Interviewer: The binder covers a surface of a Cytophagales nucleotidyltransferase made of strands bearing aromatic and acidic side chains, flanked by helices and a loop region with several positive charges.

The target sequence is: MEYNRAILDIFAIFNSSSVNYLIVGGTAVAYYGYSRKSTNNAGKATNKPDLDFWYNPSYENYFKLLNALEQLGKDVTEYREDPSPDPKNSFFRLEFDDYTLDLLPRIKAPLKFNASFAKKNISQYEDIEIPFISLEDLIQDKETFPRQKDINDIEHLRKF

The starting 64-residue minibinder is: KIERSKDYFPPPEVEKLREKFRKSGKGKKFLEALDKELDKSDNGWIRIKKLKELMKKYDVDIKI

A model of the two together, with the target as the first chain:
């Protein structure tokens, strides 16, 4: 897969901040569809305008997440000063010039983060580790409250 | 610029709302508009402001 510099910076900052997360959604679909088609397509990246990261909603990881967001140039003061943080219910949407990053404390499937994290598929791009949700868990998530585009994605993913 | 979950309706709650209207047979235009918003969301979370806008447009009176 090929990534633009802005997306690579997000991965690098999350990694250097020690944030535990998994790439889900359409970016993960593209990764598995790309991996199944051919190694000759290794240079093609999805530049989907929406990135979906499922993050570990523990308190420890939540504050590491806030550190990463601050390094990305976001003002996180409101969240650091919140006397009653609730990471398990904290969805974030961050707008960038050309992309949106959604940070999900939960996905649709009733999966536990740590169990899915243990099954992760780590992709390496340059010196950057990129953690993807497992194919099995990706399919289960798309099977939960499925829309037609989710059904189409499942058909693509299951062919290979 | 950072939006939080109190600004968004989570997927299980969206599904409950969809089921309510599907069972009643009423609010077909609202349900169609909601389904279009769901198609725009990769992860199924819906902006509450948009949901309220649709409810007002189609005369839906449900507390969320």
């Amino acid at each position: 897969m090929e990534y633009n510099r802005a997306i690579l910076d997000i991965f690098a900052i999350f990694n250097s901040s020690s944030v535990n997360y998994l790439i889900v959604g359409g970016t993960a679909v593209a990764y598995y569809g790309y991996s199944r088609k051919s190694t000759n397509n290794a240079g093609k990246a999805t530049n989907k305008p929406d990135l979906d990261f499922w993050y570990n909603p523990s308190y420890e990881n939540y504050f590491k997440l806030l550190n990463a967001l601050e390094q990305l140039g976001k003002d996180v003061t409101e969240y650091r000063e919140d006397p009653s943080p609730d990471p398990k219910n904290s969805f974030f949407r961050l707008e960038f010039d050309d992309y949106t990053l959604d940070l999900l404390p939960r996905i649709k499937a009733p999966l536990k983060f740590n169990a899915s994290f243990a099954k992760k598929n780590i992709s390496q791009y340059e010196d950057i580790e990129i953690p993807f949700i497992s194919l099995e868990d990706l399919i289960q998530d798309k099977e939960t409250f499925p829309r037609q585009k989710d059904i189409n994605d499942i058909e693509h993913l299951r062919k290979f | 610029k950072i939006e939080r979950s109190k600004d968004y309706f989570p997927p299980p709650e969206v599904e409950k709302l969809r089921e309510k209207f599907r069972k009643s047979g009423k609010g077909k235009k609202f349900l169609e508009a909601l389904d279009k918003e769901l198609d725009k969301s990769d992860n199924g979370w819906i902006r509450i402001k948009k949901l309220k806008e649709l409810m007002k447009k189609y005369d839906v009176d449900i507390k969320i």

How do they meet?

Designer: The binder's first strand pairs with the target strand carrying Phe91 and Arg93. Its helices lie against target Phe145 and Arg147, and the following loop reaches target Asp52 and Asp102. All structures and binding changes here are computed predictions, not measurements.

Interviewer: How do you rate Glu3Leu as an edit to the binder?

Designer: Most likely very beneficial, and it becomes the running best. Either residue pairs its backbone with target Arg93, so that contact does not explain the gain. Elsewhere, binder Asp39 and Asp42 gain salt bridges to target Arg147 and Lys149 respectively, suggesting that the whole binder settles better.

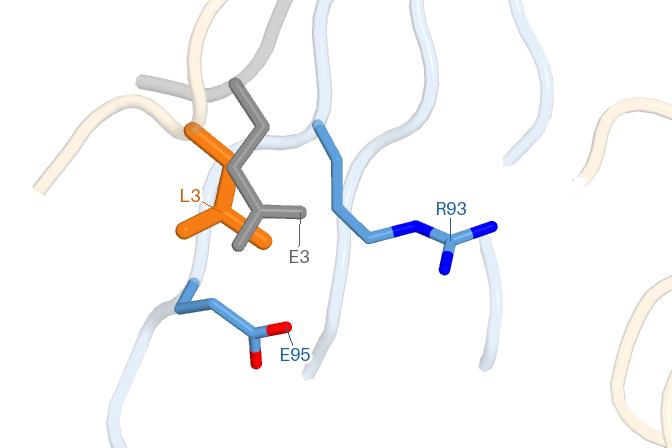
Glu3Leu near target Arg93 and Glu95, with the old side chain gray, the new one orange and target residues blue. Each close-up shows one of several predicted models, with close polar atoms joined by dashes; the text follows the consensus of the predictions, so the two can differ.

Interviewer: Characterise the effect of Lys1Trp, Pro11Ser and Ser41Tyr together.

Designer: Unfavourable: predicted binding suffers greatly. In the binder's first helix, serine gives up proline's packing against target Lys108 and Phe145. Binder Tyr41 meets target Arg93 but loses a backbone hydrogen bond to Arg147, while Trp1 only grazes the target. No single edit can be blamed.

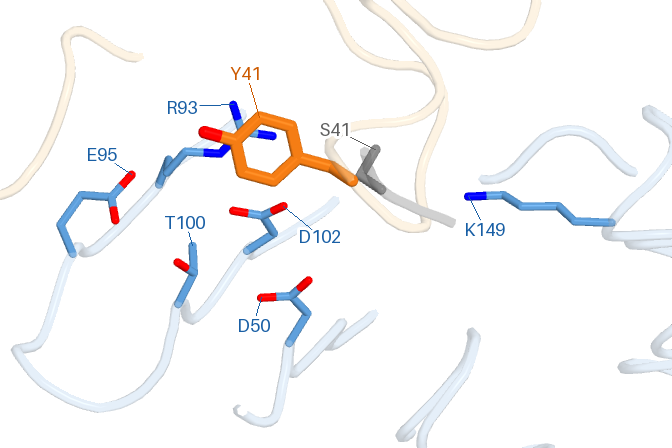
Ser41Tyr with target Asp50, Arg93 and Lys149.

Interviewer: Might the Asp42Gln mutant bind more poorly?

Designer: Yes, much poorer binding is expected. In the binder's loop, Asp42 hydrogen-bonds to the backbone of target Gly26 and forms a salt bridge with Lys149. The longer, neutral glutamine keeps neither, so charge and reach may both matter.

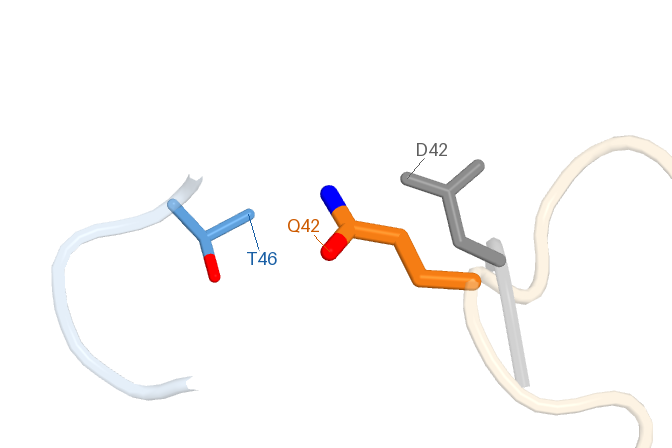
Asp42Gln with target Thr46, the old binder laid onto the new pose.

Interviewer: Evaluate the effect of Trp45Asp on affinity.

Designer: Predicted affinity falls sharply. This loop tryptophan rests against target Phe91, Pro105 and Arg106. A small carboxylate presumably cannot replace that broad ring, though the mutant cannot be placed reliably enough to describe its contacts.

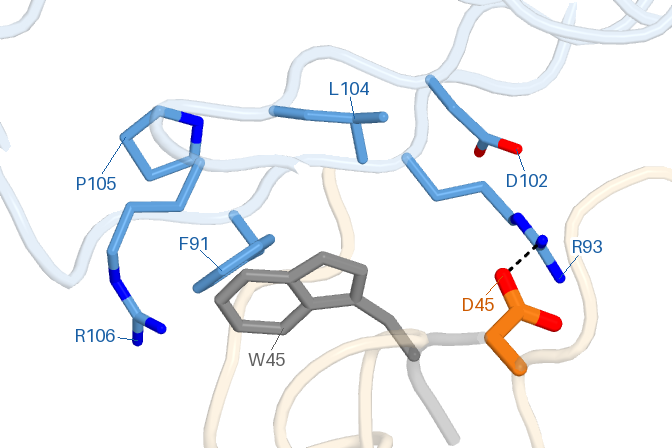
Trp45Asp with target Phe91, Pro105 and Arg106.

Interviewer: Do Ile2Val, Lys6Glu and Asp42Tyr bring stronger binding than the running best?

Designer: No, modelled binding weakens greatly, and the pose is uncertain. Binder Ile2 normally lies against target Lys74, Tyr79 and Phe92, whereas binder Lys6 has no stable partner. Shortening the isoleucine or removing the aspartate could each be costly.

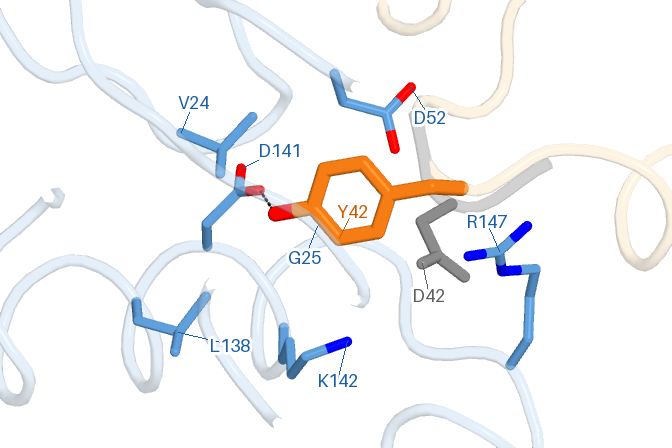
Asp42Tyr with target Gly25, Asp52 and Arg147.

Interviewer: How do you rate Ser5Leu?

Designer: Very harmful, most likely. Just past the binder's first strand, serine touches target Ser90 and Phe92. Leucine contacts target Asn89, Ser90 and Phe91, with a backbone bond to the last, which hardly explains the drop. Binder Asp39 does lose its salt bridge, so the bulk may shift the binder.

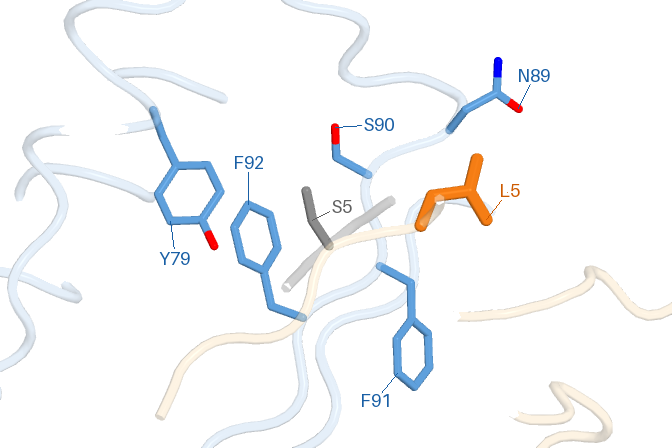
Ser5Leu with target Asn89, Ser90, Phe91 and Phe92.

Interviewer: How would you characterise Glu15Tyr?

Designer: Strongly unfavourable for predicted binding. This first-helix glutamate leans on target Phe145. Tyrosine adds contact with target Lys108 and a hydrogen bond to Arg147, but binder Leu38 loses its packing on that arginine, and Asp39 its salt bridge. The ring may displace better interactions.

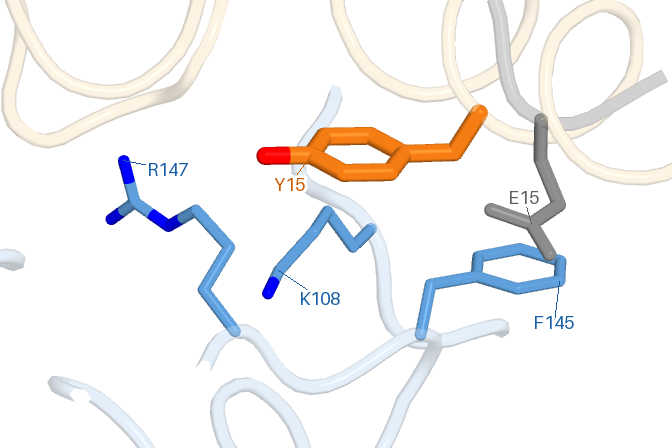
Glu15Tyr with target Lys108, Phe145 and Arg147.

Interviewer: Might Ser41His bind more poorly?

Designer: No, it is expected to bind better, and it joins Glu3Leu in the running best. Serine bonds through its backbone to target Arg147 and Lys149. Histidine keeps the first bond, packs against target Arg93, and hydrogen-bonds to both Asp50 and Arg93. A ring that can donate and accept hydrogen bonds plausibly suits this oppositely charged pair.

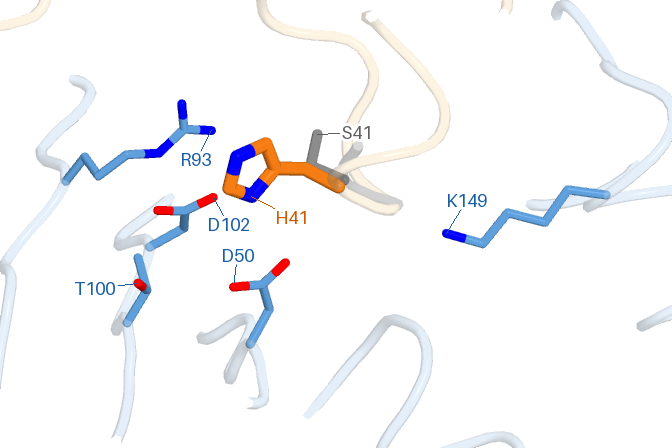
Ser41His with target Asp50, Arg93 and Lys149.

Interviewer: What does Tyr8Phe do to affinity?

Designer: Nothing discernible is predicted, so the running best stands. Either ring at this loop position lies against target Phe91 and Arg93, suggesting that the hydroxyl is dispensable.

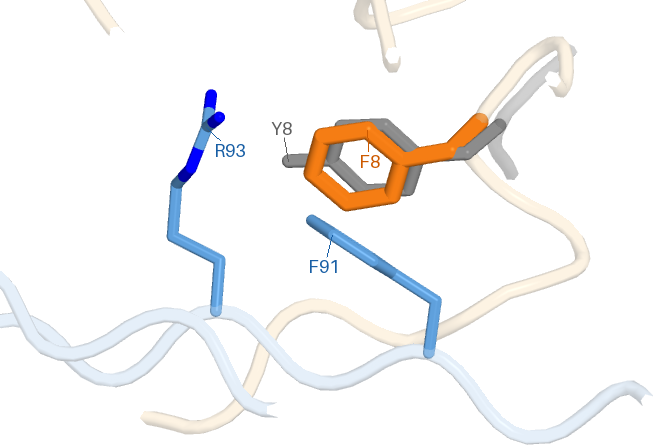
Tyr8Phe with target Phe91 and Arg93.

Interviewer: Does Asn43Met strengthen binding?

Designer: No, computed binding weakens. The loop asparagine hydrogen-bonds to target Asp52 and Asp102 and touches Leu104. Methionine fits against target Gly25, Asp52 and Leu104, but its side chain has no donor, probably leaving those carboxylates less satisfied.

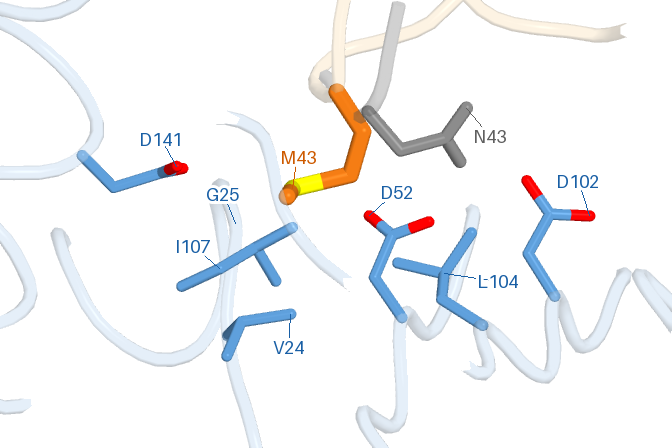
Asn43Met with target Asp52, Asp102 and Leu104.

Interviewer: Rate Glu15Asp.

Designer: Most likely very harmful. Both acids touch target Phe145, so the contacts offer no clear explanation. Aspartate's shorter reach and poorer fit in helices are possible causes.

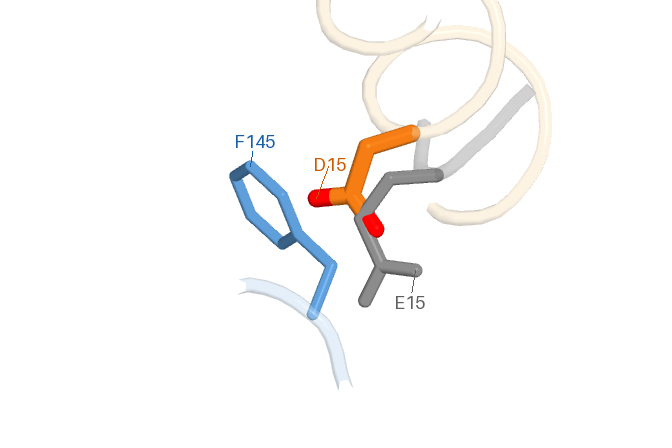
Glu15Asp with target Phe145.

Interviewer: Characterise the effect of Lys40Ala.

Designer: Unfavourable: predicted binding suffers. Either residue at this second-helix position only brushes target Asp50. The cost may be indirect, since binder His41 loses its backbone bond to target Arg147, and binder Asp42 switches its salt bridge from target Lys149 to Lys142.

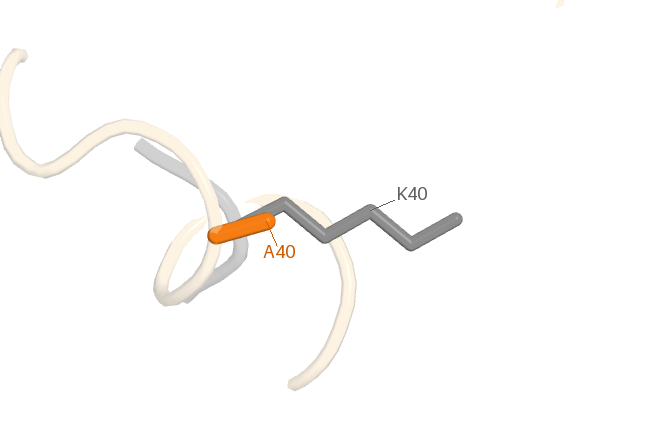
Lys40Ala, with no target residue near enough to draw.

Interviewer: Might Trp45Phe bind more poorly?

Designer: Yes, far poorer binding is expected. Phenylalanine still meets target Phe91 but trades Pro105 and Arg106 for Leu104. Together with the aspartate mutant, this suggests that the site needs tryptophan's breadth, and that aromatic character alone is insufficient.

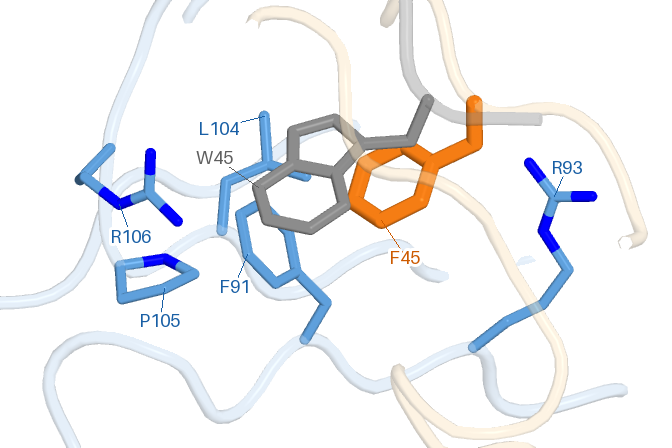
Trp45Phe with target Phe91, Leu104, Pro105 and Arg106.

Interviewer: Evaluate Arg4Asn, Tyr8Phe and Lys36Glu together.

Designer: Predicted affinity increases, and all three enter the running best. On the binder's first strand, Asn4 gives up arginine's salt bridge to target Glu78, gaining a hydrogen bond to Tyr79 and packing against Phe92. Binder Phe8 keeps the same ring contacts, and position 36 has no lasting partner either way. Tyr8Phe alone looks neutral, which points toward the other edits without separating them.

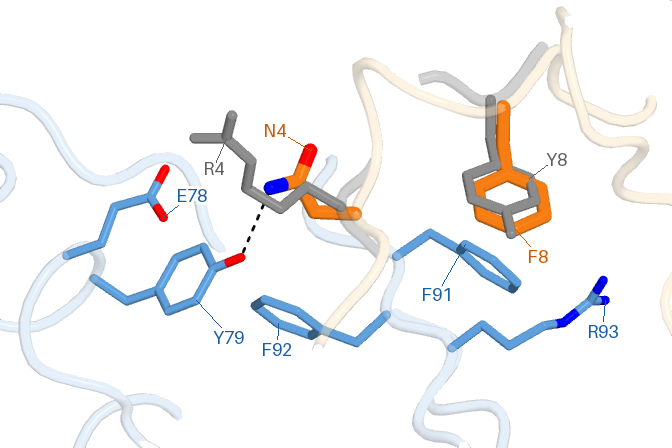
Arg4Asn and Tyr8Phe with target Glu78, Tyr79, Phe91, Phe92 and Arg93.

Interviewer: Does Pro12Glu bring stronger binding?

Designer: No, modelled binding roughly matches the running best, so proline stays. Where proline skims target Phe145 from the first helix, glutamate packs against it and forms a salt bridge with Arg106. Binder Arg18 and His41 lose contacts with target Arg147, perhaps cancelling the gain.

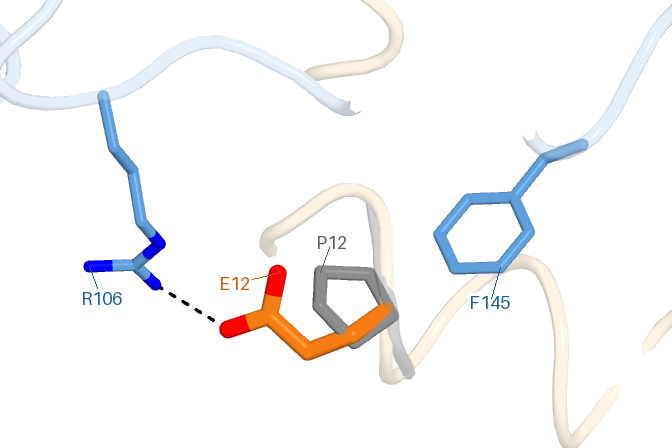
Pro12Glu with target Arg106 and Phe145.

Interviewer: Rate the combination of Glu15Ile, Asp39Glu and Asp42Glu.

Designer: Very harmful, most likely. Binder Ile15 still touches target Phe145, and binder Glu42 keeps its bonds to target Gly26 and Lys149 while adding Lys142. Position 39, however, loses its salt bridge to target Arg147. Longer acids may fit less well, but their effect cannot be separated from the isoleucine's.

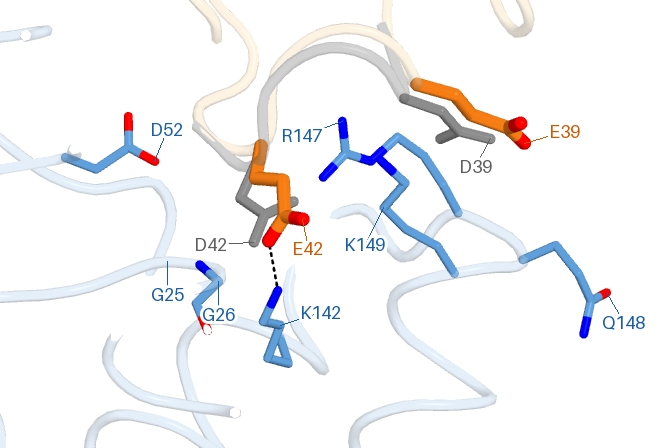
Asp42Glu and Asp39Glu with target Gly26, Lys142, Arg147 and Lys149.

Interviewer: How would you characterise Arg18Lys?

Designer: Neutral: predicted binding is essentially unaltered, and arginine stays. It lies against target Arg147 from the first helix, while lysine scarcely reaches, so that packing seems to contribute little.

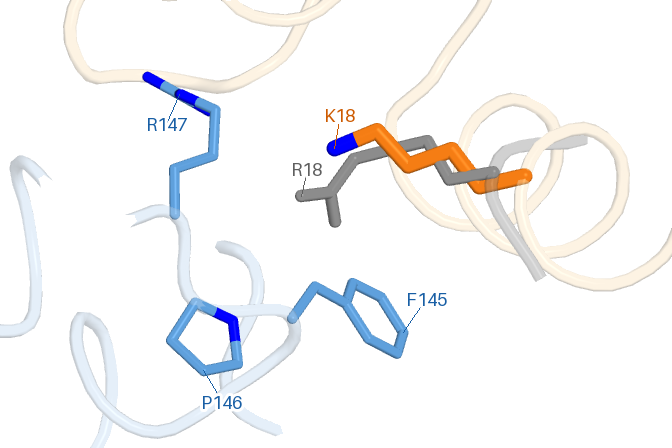
Arg18Lys with target Phe145, Pro146 and Arg147.

Interviewer: Might Arg18Glu bind more poorly?

Designer: Yes, poorer binding is expected. Despite its opposite charge, glutamate makes no steady contact with target Arg147. That arginine bonds with binder Asp35 and loses the backbone of binder His41. Since lysine is tolerated, a positive charge here may help organise nearby side chains.

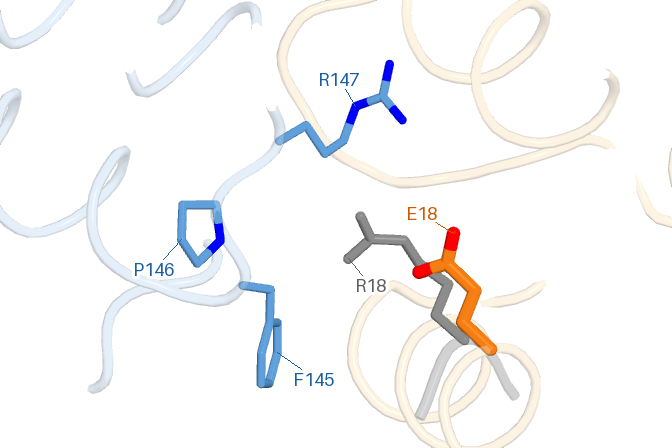
Arg18Glu with target Phe145, Pro146 and Arg147.

Interviewer: Evaluate Lys1Glu, Glu15Asp and Leu38Phe together.

Designer: Computed affinity decreases. Binder position 1 remains peripheral, and position 15 still touches target Phe145. In the second helix, Phe38 retains packing against target Arg147 but loses leucine's backbone bond to it. Glu15Asp is a suspect, given its effect alone, though the shares are unresolved.

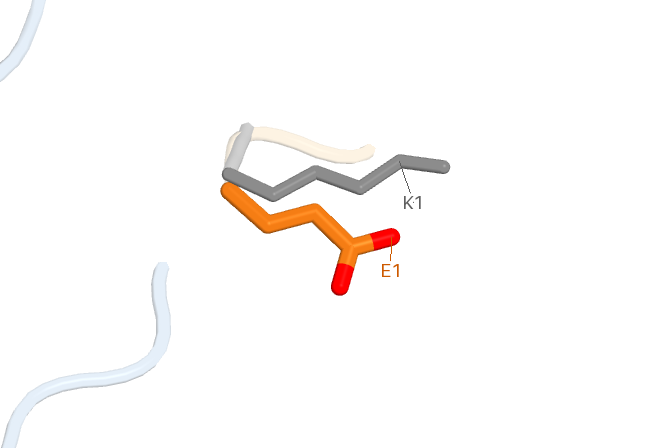
Lys1Glu, with no target residue near enough to draw.

Interviewer: Which design is best overall?

Designer: The one carrying Glu3Leu, Arg4Asn, Tyr8Phe, Lys36Glu and Ser41His. It is predicted to bind far better than the start, with a confidently modelled interface.

Its sequence is: KILNSKDFFPPPEVEKLREKFRKSGKGKKFLEALDEELDKHDNGWIRIKKLKELMKKYDVDIKI

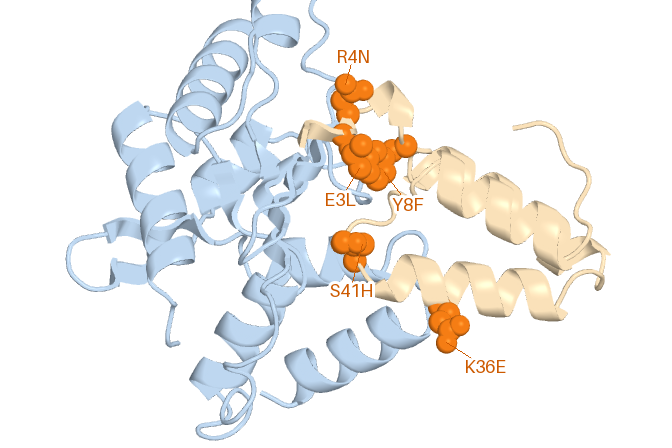
The final complex, with the target pale blue, the binder pale orange and side chains that differ from the start as orange spheres.

Interviewer: What does this target want from a binder?

Designer: The predictions favour a strand paired with target Arg93, with leucine over glutamate at binder position 3, followed by a small serine at 5 and an aromatic ring at 8. Binder Asn4 and Glu36 are supported only as part of a combination.

The binder's later loop appears to carry much of the interface. The predictions favour His41 against target Arg93, Asp42 between target Gly26 and Lys149, Asn43 donating hydrogen bonds to target Asp52 and Asp102, and Trp45 spanning target Phe91 and Pro105. In the binder's helices, they favour Glu15, a positive residue at 18 and Lys40, with Leu38 and Asp39 holding target Arg147.

They argue against shrinking binder Trp45, neutralising Asp42, making position 43 hydrophobic, or adding bulk at 5 or 15. Extra contacts tend not to help predicted binding when they come at the expense of those around target Arg147.